Antibody Fv design against a Sphingobacterium phage protein

The target is a phage protein from Sphingobacterium, and the sequence used may be one domain of it. The site combines a helical surface, a short stretch of strand and the neighbouring loops.

Target sequence: MKKQNSRILDLKEVGFTDLEGNFTAINFDQKDLGNTLFKNAQSIEMDAFAKAIHTDGKAELNEVVEGELISMVQHMYQHRVSQALIETIKKIK

Starting Fv: VH: QVQLLESGAELARPGASVKLSCKASGYTFTFYSMQWVRQRPGQGLEWIGAIDVLDGDTRYSQKFKGKATLTADTSSSTASMQLSSLASEDSAVYYCARINIFEDYWGQGTSVTVSS VL: DIQMTQSPSSLSASLGGKVTITCKANQDIYKYVAWYQHKPGKGPRLLIYYASRLASGISSRFSGSGSGRDYSFSISNLEPEDAATYYCLQGKQYPLTFGGGTKLEIK

Computed backbone of the complex, before any changes:
Amino acid sequence: MKKQNSRILDLKEVGFTDLEGNFTAINFDQKDLGNTLFKNAQSIEMDAFAKAIHTDGKAELNEVVEGELISMVQHMYQHRVSQALIETIKKIK
Amino acid sequence: QVQLLESGAELARPGASVKLSCKASGYTFTFYSMQWVRQRPGQGLEWIGAIDVLDGDTRYSQKFKGKATLTADTSSSTASMQLSSLASEDSAVYYCARINIFEDYWGQGTSVTVSS
Amino acid sequence: DIQMTQSPSSLSASLGGKVTITCKANQDIYKYVAWYQHKPGKGPRLLIYYASRLASGISSRFSGSGSGRDYSFSISNLEPEDAATYYCLQGKQYPLTFGGGTKLEIK
């Protein structure tokens, strides 16, 4: 029996977890992020991802989008913010 | 609209210190680094350093270690650069900038003049 | 540290002509290079980013290319307002580093 789960990046789930396990969300501007991704997209898949981020603050990942997204995010924000987003992306199976 | 508003011109004597400020608006200050660049008269652009404003982590060009000190105040969305032990060669225009090679925003520049 | 060697340091060209400026890095920078125009009394203006992408609001007369360590920037159909100093900037890693600049004069 085959199980399939959607791989969703939801910006509200990205944040910092302290040593006591307390989570603090990063309040991303989803429209700004979506516009930046769309302006710089290298694939049709990233175009669609960018629109979903802009509109919904969440979007489905796939292998094409994940690689492109990590490359862009690495240079988009200061290190700690970029790493929080990248680590979240890598944890989504 | 993203804006970086720099403090006014400075006139200083050799050996003094000055503190330049850069007030950010129109974006989430704590998401980005703030960078500092200078241009001496008749010279090219020089990258001074950057600060990650969320945690205060700083990076400096080797030339400016000990000369420049970068700080940030998240409550006022203001980045600052202190220049110490000023000399005539520190006379320049100093820019703050949000640079990430996808999209740049630059301040208008602050003139610093060091004269005896 | 990444060093950017920009050439030439100055040039003079005629209206309607074309110029090309180069930057060479001392290591691979994976297209993390931007090109700036700088005029006296104004802040630098981003023209090209990620080696070849035109910044928003910038004329398509400006172009960039390159990979690895070698990058080029060109201005076609030169206009009087193109007289300025141009810089490359590598954004691959800290410390960020500018090329030495190219002063362009229009005859």
């Amino acid at each position: 029996m085959k199980k399939q789960n959607s791989r969703i990046l939801d910006l509200k789930e990205v944040g910092f977890t302290d040593l006591e396990g307390n989570f603090t969300a990063i309040n991303f501007d989803q429209k700004d992020l979506g516009n930046t991704l769309f302006k710089n997209a290298q694939s049709i898949e990233m175009d669609a991802f960018a629109k979903a981020i802009h509109t919904d603050g969440k979007a489905e990942l796939n292998e094409v989008v994940e690689g492109e997204l990590i490359s862009m995010v690495q240079h988009m924000y200061q290190h700690r913010v970029s790493q929080a987003l990248i680590e979240t992306i890598k944890k989504i199976k | 609209q993203v804006q970086l508003l720099e403090s006014g011109a400075e006139l200083a004597r050799p050996g003094a210190s000055v503190k330049l400020s850069c007030k950010a608006s129109g974006y989430t200050f704590t998401f980005y680094s703030m960078q500092w660049v200078r241009q001496r008269p008749g010279q090219g652009l020089e990258w001074i350093g950057a600060i990650d404003v969320l945690d205060g982590d700083t990076r400096y060009s080797q030339k400016f270690k000990g000369k420049a000190t970068l700080t940030a105040d998240t409550s006022s969305s203001t980045a600052s650069m202190q220049l110490s032990s000023l000399a005539s060669e520190d006379s320049a225009v100093y820019y703050c900038a949000r640079i990430n090679i996808f999209e740049d925003y630059w301040g208008q520049g602050t003139s610093v003049t060091v004269s005896s | 540290d990444i060093q950017m060697t920009q050439s030439p340091s100055s040039l003079s060209a005629s209206l309607g002509g074309k110029v090309t400026i180069t930057c060479k890095a001392n290591q691979d920078i994976y297209k993390y290079v931007a090109w700036y125009q700088h005029k006296p009394g104004k802040g630098p203006r981003l023209l090209i980013y990620y080696a070849s992408r035109l910044a928003s609001g910038i004329s398509s007369r400006f172009s960039g290319s390159g990979s690895g360590r070698d990058y080029s920037f060109s201005i076609s159909n030169l206009e009087p307002e193109d007289a300025a100093t141009y810089y490359c900037l590598q954004g691959k890693q800290y410390p960020l580093t500018f090329g030495g600049g190219t002063k362009l004069e229009i005859k």

Nothing here has been assayed: the structures and all effects on binding are model predictions. Residues are numbered sequentially along each chain, not by an antibody scheme.

In the starting model, heavy-chain CDR-H1 and CDR-H2 surround target Y77 and Q78, while CDR-H3 meets target N40, M72 and M76. The light chain touches target N40, Q42 and H75. Each mutant is made from, and compared with, the baseline, meaning the best design so far.

1. Heavy-chain S33->T and L54->K replace a serine that grazes target Q78 and a leucine that rests on target F16 while its backbone hydrogen-bonds to Q78. The mutant scores below the baseline. It has no reliable pose, so the reason is a guess, but charged lysine may be a poor partner for the F16 ring.

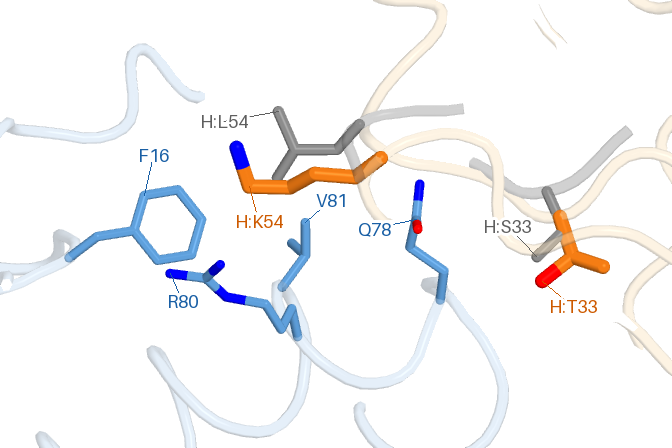
Heavy-chain L54->K and S33->T near target F16, Q78, R80 and V81, with old side chains gray, new ones orange and target residues blue. Throughout, dashed lines are the polar contacts of just the one model drawn; the text follows the consensus of the predictions, so the two can differ.

2. Heavy-chain E103->L is paired with light-chain Y32->A. The glutamate only brushes target T36 and K39, and the tyrosine lies against target H75. Predicted affinity falls sharply. The complex cannot be placed with confidence; alanine may leave H75 uncovered, though either substitution could be responsible.

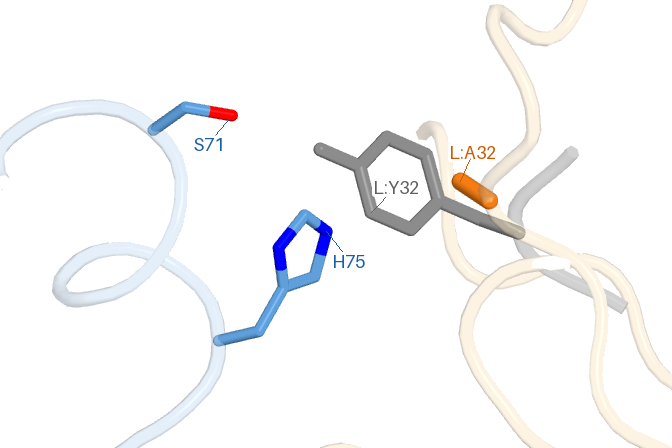
Light-chain Y32->A beside target S71 and H75.

3. Heavy-chain F31->Y and L54->F alter the phenylalanine that sits against target I26, F28 and Y77 and the leucine on target F16. The modelled interface deteriorates. Y31 keeps its packing and adds hydrogen bonds to the backbone of target I26, N27 and F28, while F54 still meets F16. These contacts do not explain the loss.

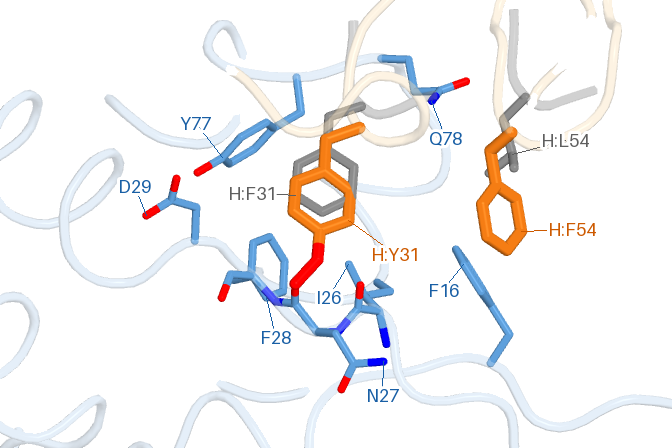
Heavy-chain F31->Y and L54->F among target F16, I26, N27, F28, Y77 and Q78.

4. Heavy-chain F31->P, Y32->W and N100->D come together. Both aromatics touch target Y77 and bond through their backbones to target Q78, and N100 hydrogen-bonds to the backbone of target M76. The combination is predicted to be severely damaging, and no dependable pose emerges. Lost hydrogen-bond donors are a possible cause, since proline lacks a backbone NH and aspartate lacks asparagine's amide.

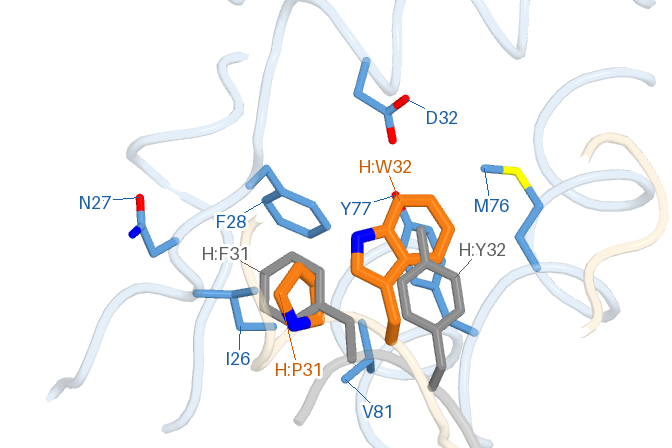
Heavy-chain F31->P and Y32->W near target I26, F28, M76 and Y77.

5. Heavy-chain F31->N and L54->W are joined by light-chain Y30->K. F31 covers target I26, F28 and Y77, L54 meets target F16, and Y30 has no lasting contact. Predicted affinity rises sharply, and all three substitutions enter the baseline. Heavy-chain W54 spreads over target F16, T24 and I26. Heavy-chain N31 hydrogen-bonds to the backbone of target N27 and keeps its contacts with Y77 and Q78. Plausibly the smaller residue at 31 leaves room for the indole to reach I26, although no substitution is tested alone. The gain comes even though heavy-chain E103 now lies near the like-charged target D32.

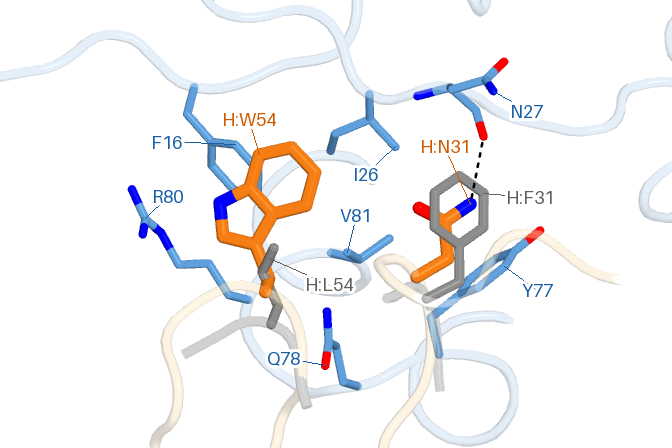
Heavy-chain F31->N and L54->W with target F16, I26, N27, Y77 and Q78.

6. This mutant carries heavy-chain Y32->H and D52->V with light-chain R53->Q. Y32 leans on target Y77, D52 on target Q78, and R53 just reaches target N40 and Q42. It scores far below the baseline. With the pose uncertain, disturbed packing around Y77 and Q78 is only a suggested cause.

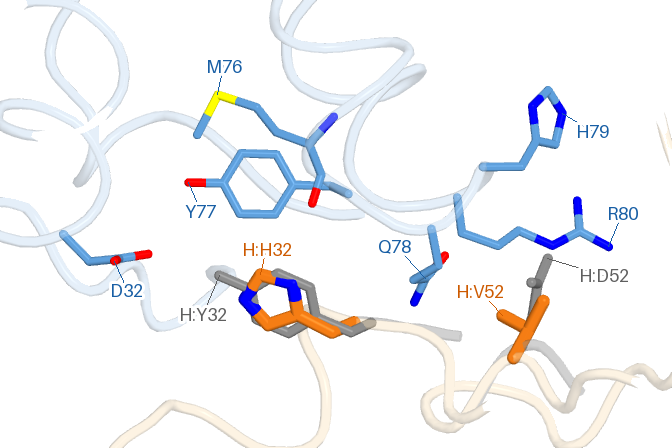
Heavy-chain Y32->H and D52->V around target Y77, Q78, H79 and R80.

7. Heavy-chain N100->R and light-chain Y32->T change the asparagine bonded to the backbone of target M76 and the ring against target H75. The modelled interface deteriorates badly. R100 still touches M76 but loses the hydrogen bond, and T32 scarcely reaches H75. Arginine is probably too long to reproduce the bond, and threonine too short to cover the histidine.

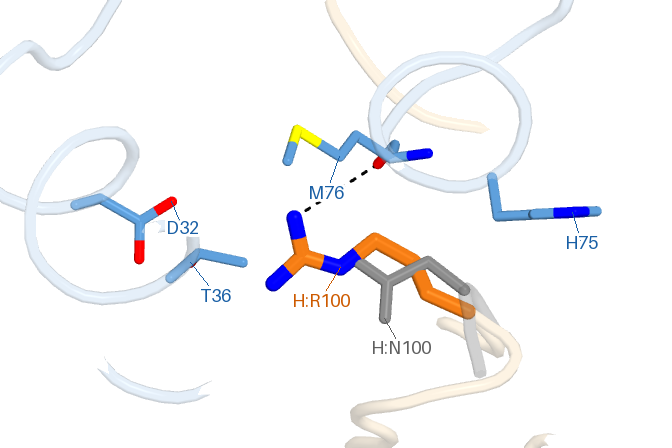
Heavy-chain N100->R near target D32, T36, H75 and M76.

8. Heavy-chain V53->I accompanies light-chain Y32->L. The valine's backbone bonds to target Q78, and the tyrosine contacts target H75. The modelled interface improves, and both substitutions are carried forward. I53 and L32 make the same contacts as their predecessors, so the source of the gain is unclear. Covering H75 apparently does not require an aromatic ring.

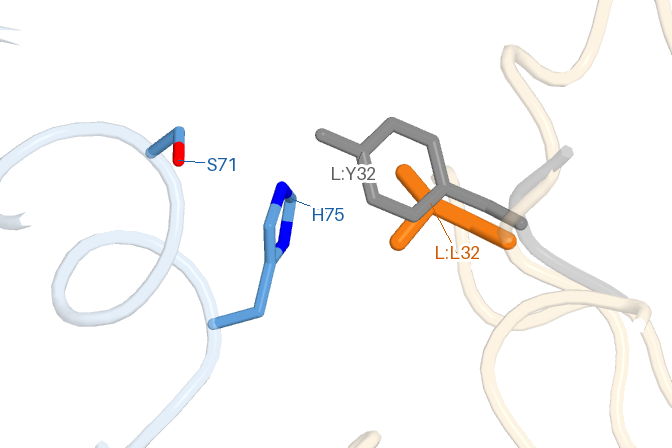
Light-chain Y32->L beside target S71 and H75.

9. Heavy-chain Y32->D, S33->D and F102->D introduce three aspartates. Y32 rests on target Y77, S33 skims target Q78, and F102 nestles among target T36, N40, M72 and M76. Predicted affinity falls steeply, and the model finds no trustworthy pose. Trading aromatic packing for clustered charges, particularly beside two methionines, is likely to be costly.

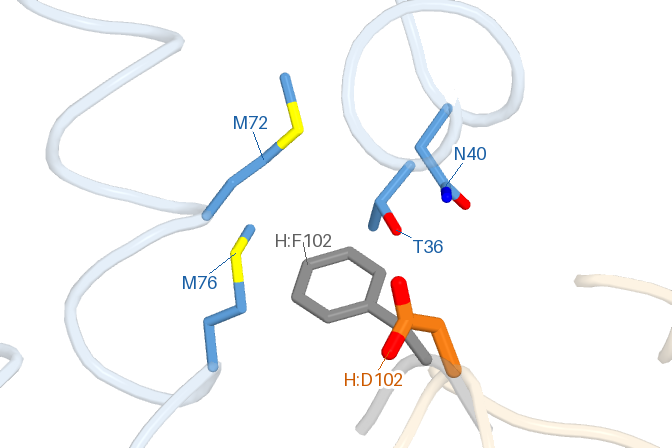
Heavy-chain F102->D, laid onto the earlier design's pose, with target T36, N40, M72 and M76.

10. The heavy-chain substitutions here are D52->E, D55->V and I101->L. D52 touches target Q78, D55 forms a salt bridge with target R80, and I101 lies on target H75. The mutant scores far below the baseline. E52 extends to target H79 and the heavy-chain T30 backbone gains a bond to Q78, but V55 meets R80 without a salt bridge and L101 loses steady contact. Those losses may outweigh the additions.

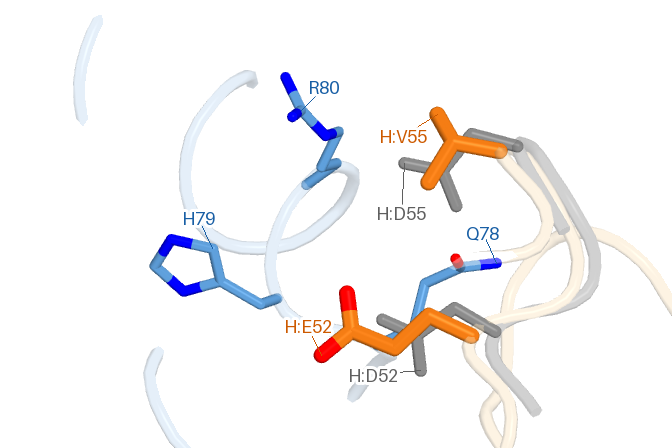
Heavy-chain D52->E and D55->V with target Q78, H79 and R80.

11. Heavy-chain Y32->R and light-chain L32->I replace the residues lying on target Y77 and H75, respectively. The pair is predicted to be highly damaging. No reliable pose is available to inspect. Losing the ring against Y77 is the larger chemical change, but isoleucine's different branching could also contribute.

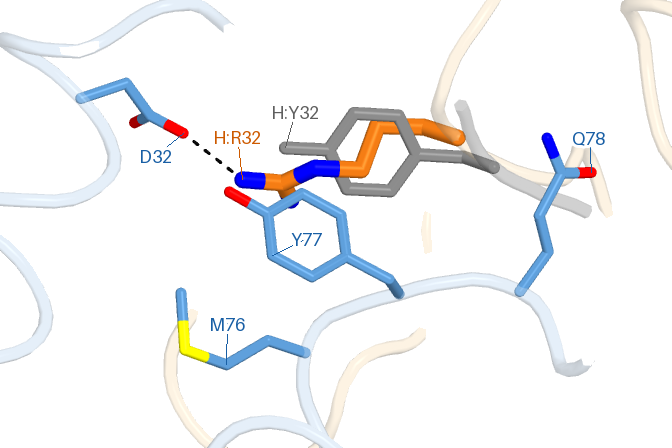
Heavy-chain Y32->R near target D32, M76, Y77 and Q78.

12. Heavy-chain N100->Y and light-chain S56->D alter residues that hydrogen-bond to the target M76 backbone and to target K39, respectively. Predicted affinity falls by a wide margin. Y100 contacts target H75, M76 and Y77 and bonds to the Y77 backbone, while D56 forms a salt bridge with K39. The bond to M76 is gone, as with arginine, which suggests that it matters more than the new contacts.

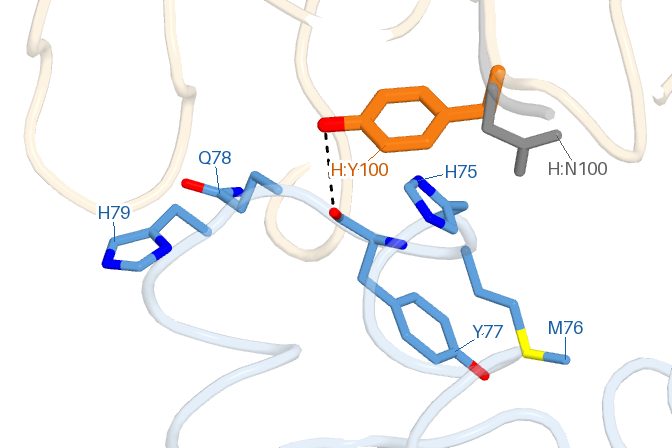
Heavy-chain N100->Y among target H75, M76, Y77, Q78 and H79.

13. Light-chain K31->D and L96->W change two residues with no persistent target contact. The pair is predicted to be advantageous and joins the baseline. Neither new residue touches the target steadily, so direct contacts offer no explanation. Altered overall charge or firmer support for the binding loops is conceivable.

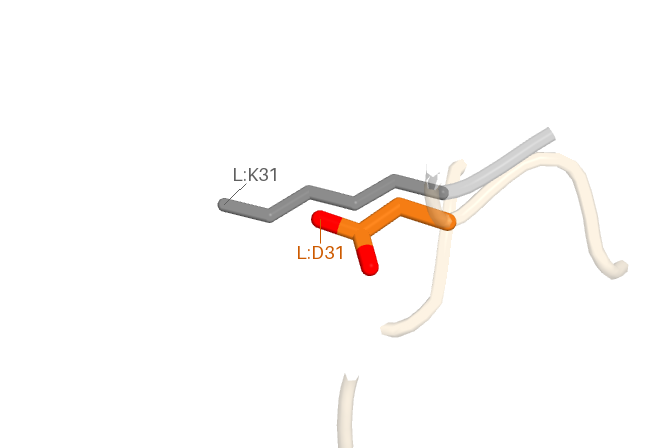
Light-chain K31->D, with no target residue close enough to draw.

14. Heavy-chain I101->L is combined with light-chain Q93->E. I101 sits on target H75, while Q93 has no steady partner on the target. The mutant scores about level with the baseline and is not adopted. L101 retains the H75 contact and adds a backbone-to-backbone hydrogen bond with it. Leucine thus seems acceptable here, pointing toward heavy-chain 52 or 55 as the trouble in mutant 10, although the backgrounds differ.

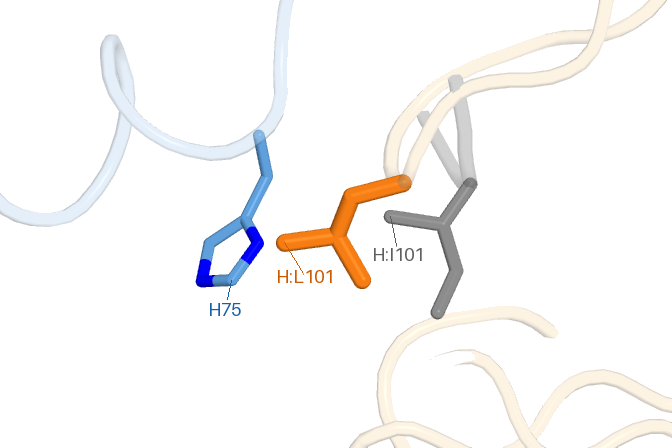
Heavy-chain I101->L beside target H75.

15. Light-chain K92->D and Q93->E add negative charge to CDR-L3 at positions without sustained target contact. They are predicted to be tolerated, with no clear gain, and the baseline stands. The new residues also stay off the target, which probably explains the lack of effect.

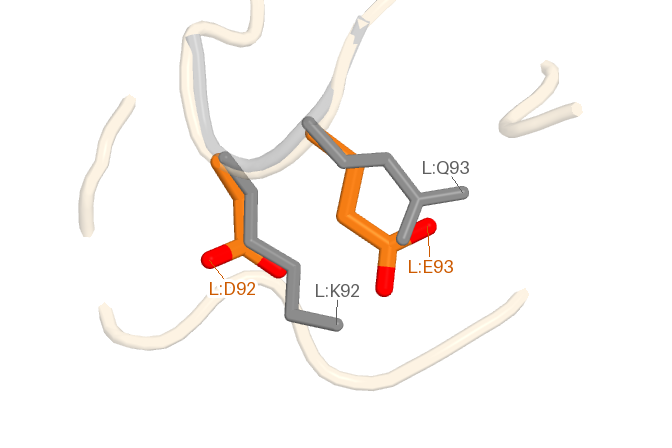
Light-chain K92->D and Q93->E, with no target residue close enough to draw.

The best design overall is mutant 13, which scores far above the start and has a confidently predicted interface. It carries heavy-chain F31->N, V53->I and L54->W, and light-chain Y30->K, K31->D, Y32->L and L96->W.

Final Fv: VH: QVQLLESGAELARPGASVKLSCKASGYTFTNYSMQWVRQRPGQGLEWIGAIDIWDGDTRYSQKFKGKATLTADTSSSTASMQLSSLASEDSAVYYCARINIFEDYWGQGTSVTVSS VL: DIQMTQSPSSLSASLGGKVTITCKANQDIKDLVAWYQHKPGKGPRLLIYYASRLASGISSRFSGSGSGRDYSFSISNLEPEDAATYYCLQGKQYPWTFGGGTKLEIK

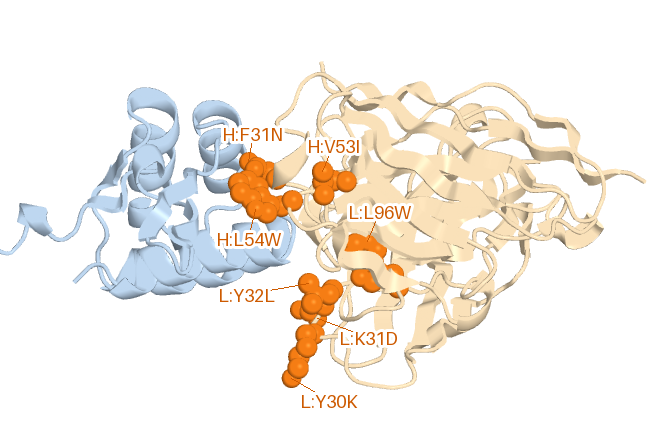
The whole final complex, with the target pale blue, the binder pale orange and side chains that differ from the start as orange spheres.

The predictions favor a binder that encloses target Y77 and Q78. Heavy-chain 31, 53 and 54 hold Q78 through backbone hydrogen bonds, with D52 alongside it, Y32 on target Y77 and D55 beside target R80. The preferred combination has a small amide at heavy-chain 31, isoleucine at 53 and a broad tryptophan at 54 covering target F16, T24 and I26.

On the helical surface, the models favor heavy-chain N100 as a short hydrogen-bond donor to the target M76 backbone, and aromatic F102 against target M72 and M76. Target H75 is suited by aliphatic side chains: isoleucine or leucine at heavy-chain 101 and leucine at light-chain 32. Light-chain Y49 and R53 supply hydrogen bonds to target N40, and S56 to target K39, while light-chain 92 and 93 tolerate acidic residues.

The predictions argue against replacing heavy-chain Y32, D52 or N100, removing the acid at heavy-chain 55, placing charge at heavy-chain 54 or 102, or shrinking light-chain 32 to alanine or threonine. Each of these cautions rests on mutants with several substitutions, so the blame on any one position remains an inference.